The starting design was a 90-residue helical minibinder that lay with its second and third helices against a STAS domain-containing protein from Gammaproteobacteria. All structures and binding effects described here were computed, and none was measured.

Target sequence: MVSWPCLLKLEGDDELIYLKDKQDLISECQELIFSDDDHVIDSSGLSYIIKTSLNELTLVDNQKIFTVEQVTDLIRSHEFNKAEVCLTKIYFETTSDAIESLNS

Starting binder sequence: QSAQEKIDRIRRELYEELRQANEAEAYAREHSKASDDAIRAHFDAVKTRILVKQRKGLRDFISNDPLNDDQRQQIAELQIAILEEEKALD

Predicted starting complex, target first:
Amino acid sequence: MVSWPCLLKLEGDDELIYLKDKQDLISECQELIFSDDDHVIDSSGLSYIIKTSLNELTLVDNQKIFTVEQVTDLIRSHEFNKAEVCLTKIYFETTSDAIESLNS
Amino acid sequence: QSAQEKIDRIRRELYEELRQANEAEAYAREHSKASDDAIRAHFDAVKTRILVKQRKGLRDFISNDPLNDDQRQQIAELQIAILEEEKALD
Repeated sequence: MVSWPCLLKLEGDDELIYLKDKQDLISECQELIFSDDDHVIDSSGLSYIIKTSLNELTLVDNQKIFTVEQVTDLIRSHEFNKAEVCLTKIYFETTSDAIESLNS
Repeated sequence: QSAQEKIDRIRRELYEELRQANEAEAYAREHSKASDDAIRAHFDAVKTRILVKQRKGLRDFISNDPLNDDQRQQIAELQIAILEEEKALD
């Protein structure tokens, strides 16, 4: 009884992956191999380990509950990582190009 | 660049970067005044960054490229190798 949407957290990686529903889980995890240090967190804060058996992907309750504050900390780390990457790659040749970048 | 060329590059980069990190760690243990614990912590972090980078590269590659059965097997073996290296850093 997984509460959608979920977040996928891979060990060592501050980038979080949004999973809208089970189809997203299947497509994002297709052909990936996981360890017990990787986990999915659902909308209720329940945590799961990802297991692949007989070519079927399952979520196994790891009996850990994330509080909203703990999930918020994961989001903060994700946003910090995203902002840091953006800052180091920002270059524009012209003022016009720079201003146009805000139109996205 | 073909799918096979991308797989070969990822494999080469994974093992070359890990080899270089291991050589740098060995050099540091013989030439640095830092404690053994400090040296291990530093190079565990270096190796973790390498493994996370290559794992992300494989995930992106799987999502964006068509693969034949042999290539799927090669990618699975690389993912297993990465996860085993991550476990060894514990």

The site consisted mostly of loops, in which acidic residues accompanied hydrophobic ones. From binder helix 2, Val52 rested on target Gly12 and Asp13, Arg55 and Lys56 formed salt bridges, Arg59 lay across target Leu10, Ile17 and Leu32, and Ile62 touched target Glu31. From helix 3, Arg72, Gln79, Ile80 and Leu83 engaged the target loop from Glu31 to Ser35. The best design at each point served as the parent of the next variant.

## Variant 1: p.Asn22Glu

For the binder carrying p.Asn22Glu, predicted association with the target was on par with the parent's. Neither the amide nor the carboxylate made a lasting target contact from this helix 1 position, and Asn22 was retained.

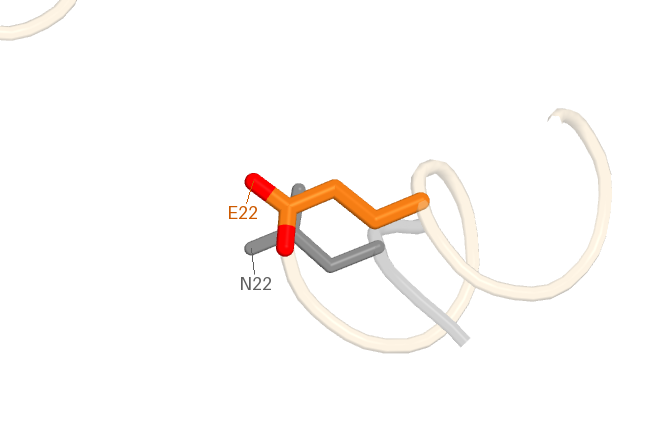
The p.Asn22Glu site, with the old side chain gray and the new one orange; target residues, blue in close-ups, were too distant to draw. In every panel, a dashed line is a polar contact in that particular model; a bond that most other predictions lack is treated as absent in the text.

## Variant 2: p.Phe61Ile

The p.Phe61Ile variant was predicted to bind more strongly than the parent. Neither side chain at this helix 2 position steadily touched the target, so contacts did not explain the gain. The smaller isoleucine may have suited the binder's own packing. The mutation was carried forward.

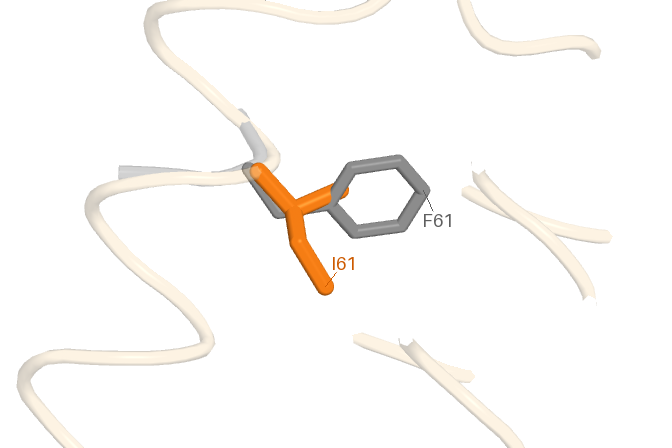
The p.Phe61Ile site, with no target residue near enough to draw.

## Variant 3: p.Arg55Ile

The modelled grip of the p.Arg55Ile variant loosened greatly. In helix 2, Arg55 had packed against target Leu10, hydrogen-bonded to the Ile33 backbone and formed a salt bridge with Asp38. The variant could not be placed reliably on the target, plausibly because a short, nonpolar side chain offered neither polar interaction. Arg55 was kept.

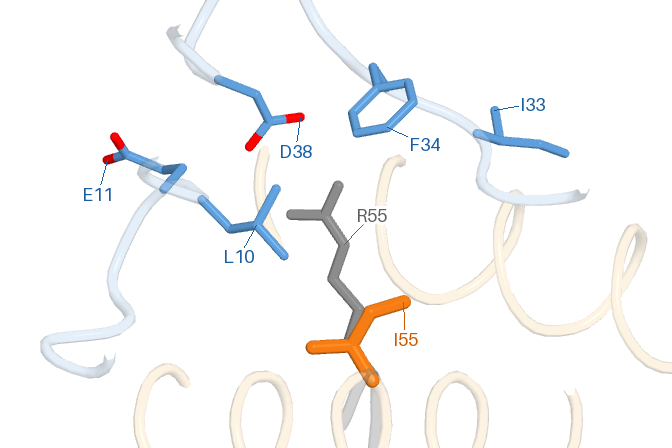
The p.Arg55Ile variant laid onto the parent's pose, with target Leu10, Glu11, Ile33, Phe34 and Asp38.

## Variant 4: p.Arg72Tyr

By prediction, p.Arg72Tyr was likely a major setback. Arg72 had reached from helix 3 to lie against target Glu31 and pair with its carboxylate. No dependable binding arrangement emerged with tyrosine, suggesting that a neutral, rigid ring could not replace the flexible cation. The parent was retained.

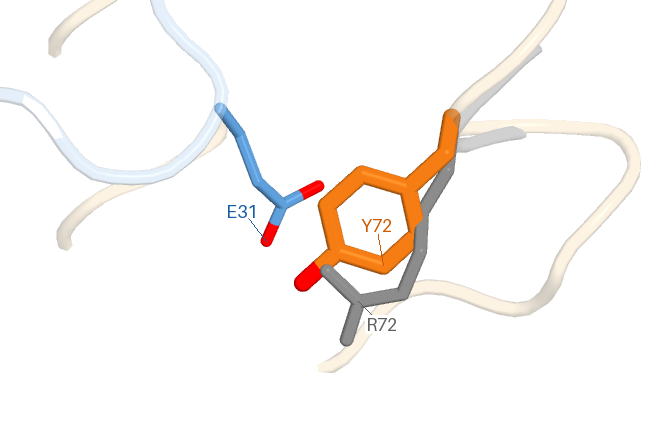
The p.Arg72Tyr variant laid onto the parent's pose, beside target Glu31.

## Variant 5: p.Lys56His

With p.Lys56His engineered into it, the binder was expected to be a looser partner. Lys56, in helix 2, had formed salt bridges with target Asp13 and Glu15, whereas histidine hydrogen-bonded to and packed against both. Being mostly neutral, it probably complemented these acids less well, and a new salt bridge from binder Arg59 to target Glu15 did not make up the difference. Lys56 stayed.

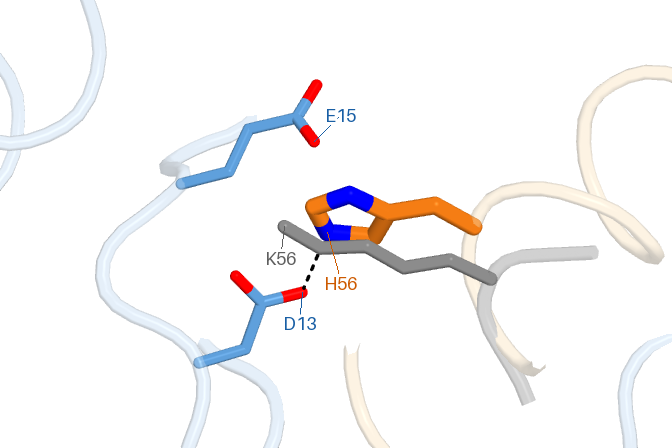
The p.Lys56His site with target Asp13 and Glu15.

## Variant 6: p.His42Phe

For the binder carrying p.His42Phe, computed association was strongly favored over the parent's. Neither residue at this helix 2 position made a persistent target contact. Elsewhere, binder Leu83 regained the packing against target Ser35 seen in the starting design, which hardly explained so large an effect. Phenylalanine may have steadied the helical fold. This variant became the parent.

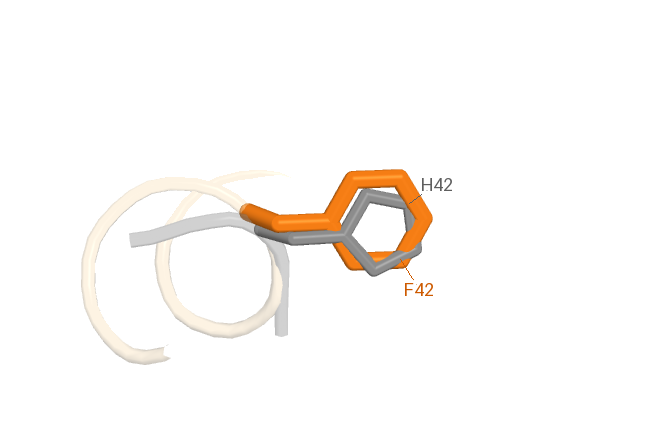
The p.His42Phe site, with no target residue within drawing range.

## Variant 7: p.Glu86Phe

On evaluation, the p.Glu86Phe binder was predicted to bind more strongly than its parent. Glu86, in helix 3, had only grazed target Glu11, while phenylalanine packed against it. The added contact, the removal of a negative charge beside an acidic residue, or both could have helped. Phe86 was carried forward.

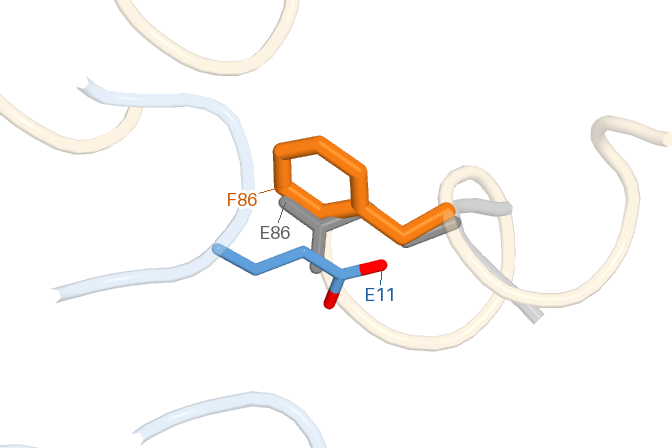
The p.Glu86Phe site with target Glu11.

## Variant 8: p.Arg59Lys

The predicted grip of the p.Arg59Lys variant neither tightened nor loosened. In this parent, Arg59 of helix 2 rested on target Leu10 and Leu32. Lysine kept the Leu32 contact, lost Leu10 and formed a salt bridge with target Glu28, an apparently even exchange. Arg59 remained.

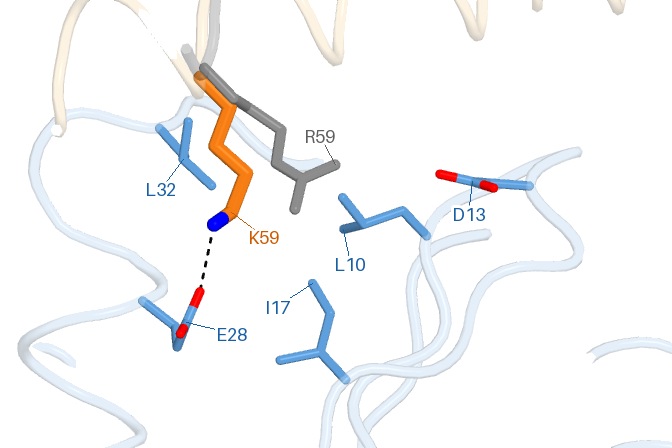
The p.Arg59Lys site with target Leu10, Asp13, Ile17, Glu28 and Leu32.

## Variant 9: p.Phe86Pro

The p.Phe86Pro mutation was computed to be a setback. The ring's packing against target Glu11 disappeared, and proline made no stable contact in its place. Lacking a backbone amide hydrogen, proline may also have frayed the end of helix 3. Phe86 was kept.

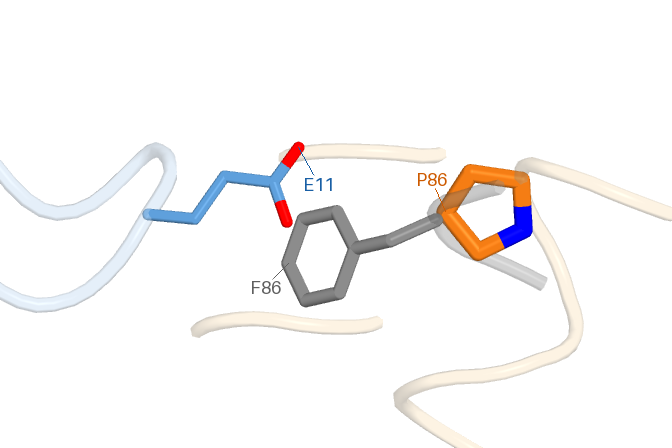
The p.Phe86Pro site with target Glu11.

## Variant 10: p.Arg55Met

With p.Arg55Met, the target was predicted to find the binder a far looser partner. Where arginine had engaged target Leu10, the Ile33 backbone and Asp38, methionine yielded no trustworthy placement of the binder. Together with the isoleucine result, this suggested that hydrophobic bulk, whether branched or flexible, could not replace the charged, hydrogen-bonding guanidinium group. Arg55 stayed.

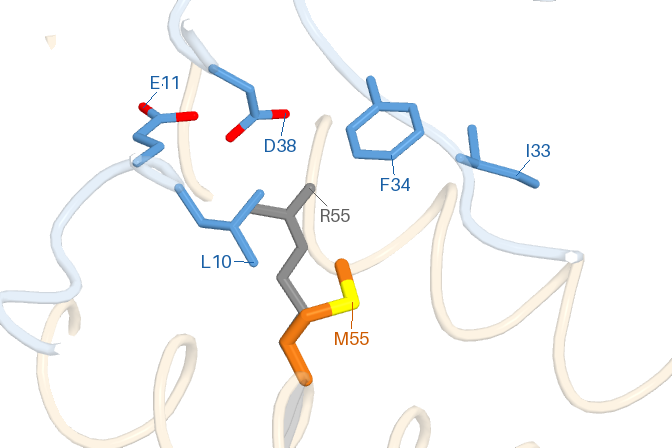
The p.Arg55Met variant laid onto the parent's pose, with target Leu10, Glu11, Ile33, Phe34 and Asp38.

## Variant 11: p.Arg59Leu

For the binder carrying p.Arg59Leu, modelled association was disfavored relative to the parent's. Leucine preserved the contact with target Leu32 but lost that with Leu10. Since lysine had also lost Leu10 without a net penalty, the likelier cause was the absence of a long, positive side chain near an acidic surface. Arg59 was retained.

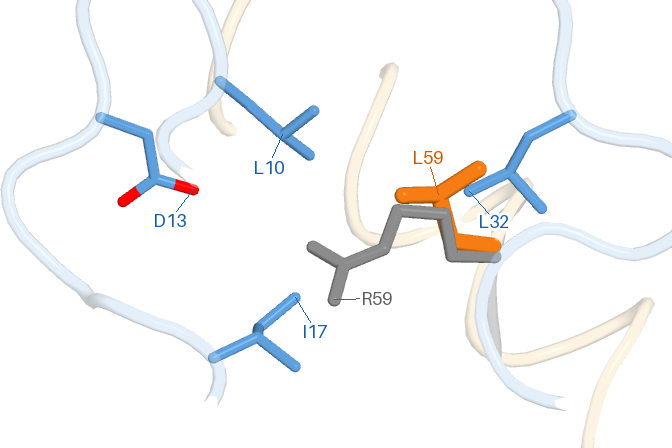
The p.Arg59Leu site with target Leu10, Asp13, Ile17 and Leu32.

## Variant 12: p.Val52Asn

The p.Val52Asn variant was expected to bind more weakly than the parent. Val52, in helix 2, had fitted against target Gly12 and Asp13. Asparagine still touched Asp13 but met Gly12 through a backbone hydrogen bond, which perhaps did not repay the lost packing and the cost of stripping water from an amide. The mutation was dropped.

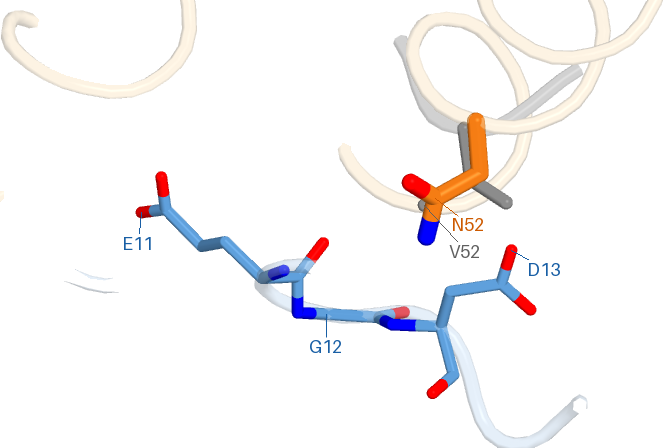
The p.Val52Asn site with target Glu11, Gly12 and Asp13.

## Variant 13: p.Leu83Thr

The computed grip of the p.Leu83Thr variant loosened sharply. From helix 3, Leu83 had covered target Ile33, Phe34 and Ser35, whereas threonine merely brushed Ser35. Binder Arg55 also switched its hydrogen bond from the backbone of target Ile33 to that of Glu11, and binder Arg59 gained a salt bridge with target Glu28. Losing leucine's hydrophobic reach thus seemed to disturb the wider interface. Leu83 was kept.

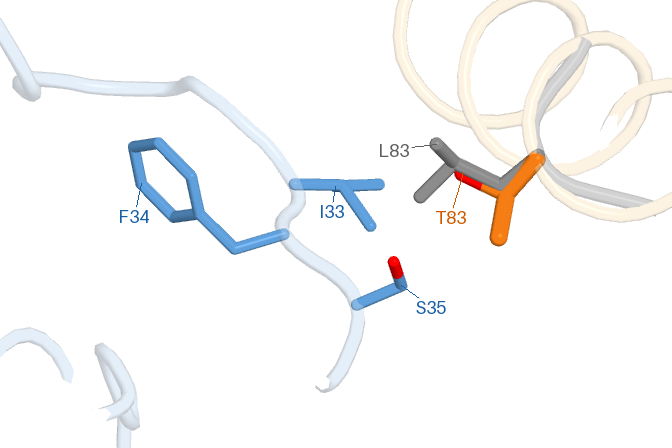
The p.Leu83Thr site with target Ile33, Phe34 and Ser35.

## Variant 14: p.Gln79Tyr

The prediction marked p.Gln79Tyr as a severe setback. Gln79, in helix 3, had hydrogen-bonded to the backbone of target Glu31 and Ile33 while lying against Leu32 and Ile33. The variant's position on the target was uncertain. Tyrosine was probably too bulky and could not reproduce the amide's paired donor and acceptor. Gln79 remained.

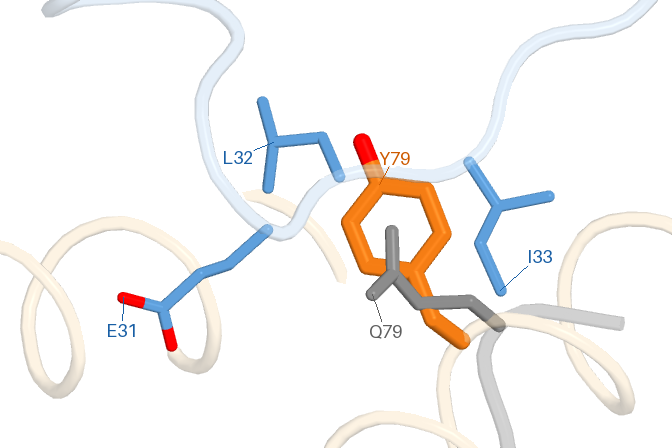
The p.Gln79Tyr variant laid onto the parent's pose, with target Glu31, Leu32 and Ile33.

## Variant 15: p.Ala76Val

With p.Ala76Val, the binder was predicted to be an essentially unchanged partner. Ala76, in helix 3, had scarcely reached target Ile33, and valine packed against it. The contact may have added little because binder Gln79, Ile80 and Leu83 already engaged that residue. Ala76 was retained.

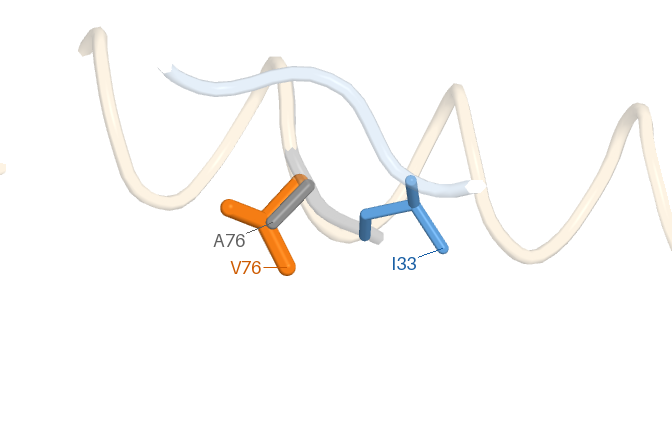
The p.Ala76Val site with target Ile33.

## Variant 16: p.Arg49His

For the binder carrying p.Arg49His, computed association was about level with the parent's. Neither side chain at this helix 2 position held a consistent target contact, so the positive charge apparently mattered little here. The parent stood.

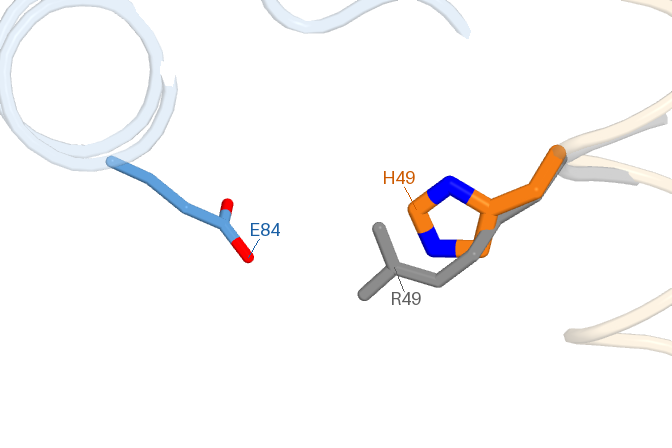
The p.Arg49His site with target Glu84.

## The resulting design and the target's preferences

The best design overall was variant 7, which combined p.His42Phe, p.Phe61Ile and p.Glu86Phe. It was predicted to bind far more strongly than the starting design, and its interface was modelled with confidence.

Final binder sequence: QSAQEKIDRIRRELYEELRQANEAEAYAREHSKASDDAIRAFFDAVKTRILVKQRKGLRDIISNDPLNDDQRQQIAELQIAILEEFKALD

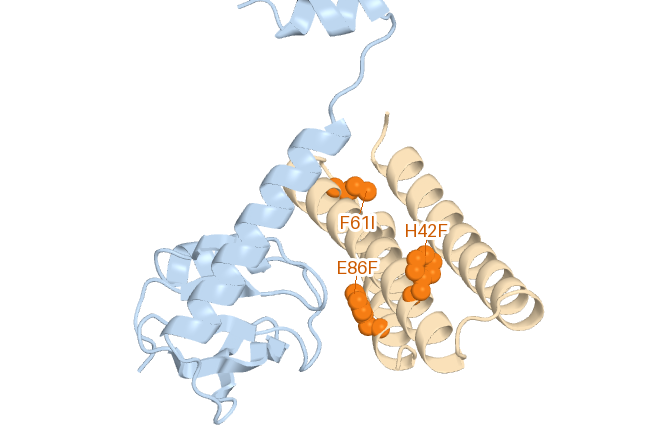
The whole final complex, with the target pale blue, the binder pale orange and the side chains changed by p.His42Phe, p.Phe61Ile and p.Glu86Phe as orange spheres.

The predictions favored a binder that matched the target's acidic loops with positive charge, hydrogen-bonded to their backbone and covered their hydrophobic residues. Binder Arg55, Arg72, Gln79 and Leu83 were the costliest to replace. They supplied cations for target Asp38 and Glu31, an amide for the backbone of Glu31 and Ile33, and a sizeable aliphatic side chain over Ile33 to Ser35.

Around these anchors, the predictions preferred compact, nonpolar valine at binder position 52, lysine at 56, either arginine or lysine at 59, and phenylalanine at 86. Phe42 and Ile61 were favored without steady target contact, possibly through the binder's fold, while the mutations at 22, 49 and 76 made little difference. Binder Thr48, Ile62 and Ile80 also packed against the target in the final complex but were not varied.

On these predictions, the changes to avoid were removing positive charge at binder positions 55, 56, 59 or 72, replacing the amide at 79 with a bulky ring, placing small polar residues at 52 or 83, and introducing proline at 86.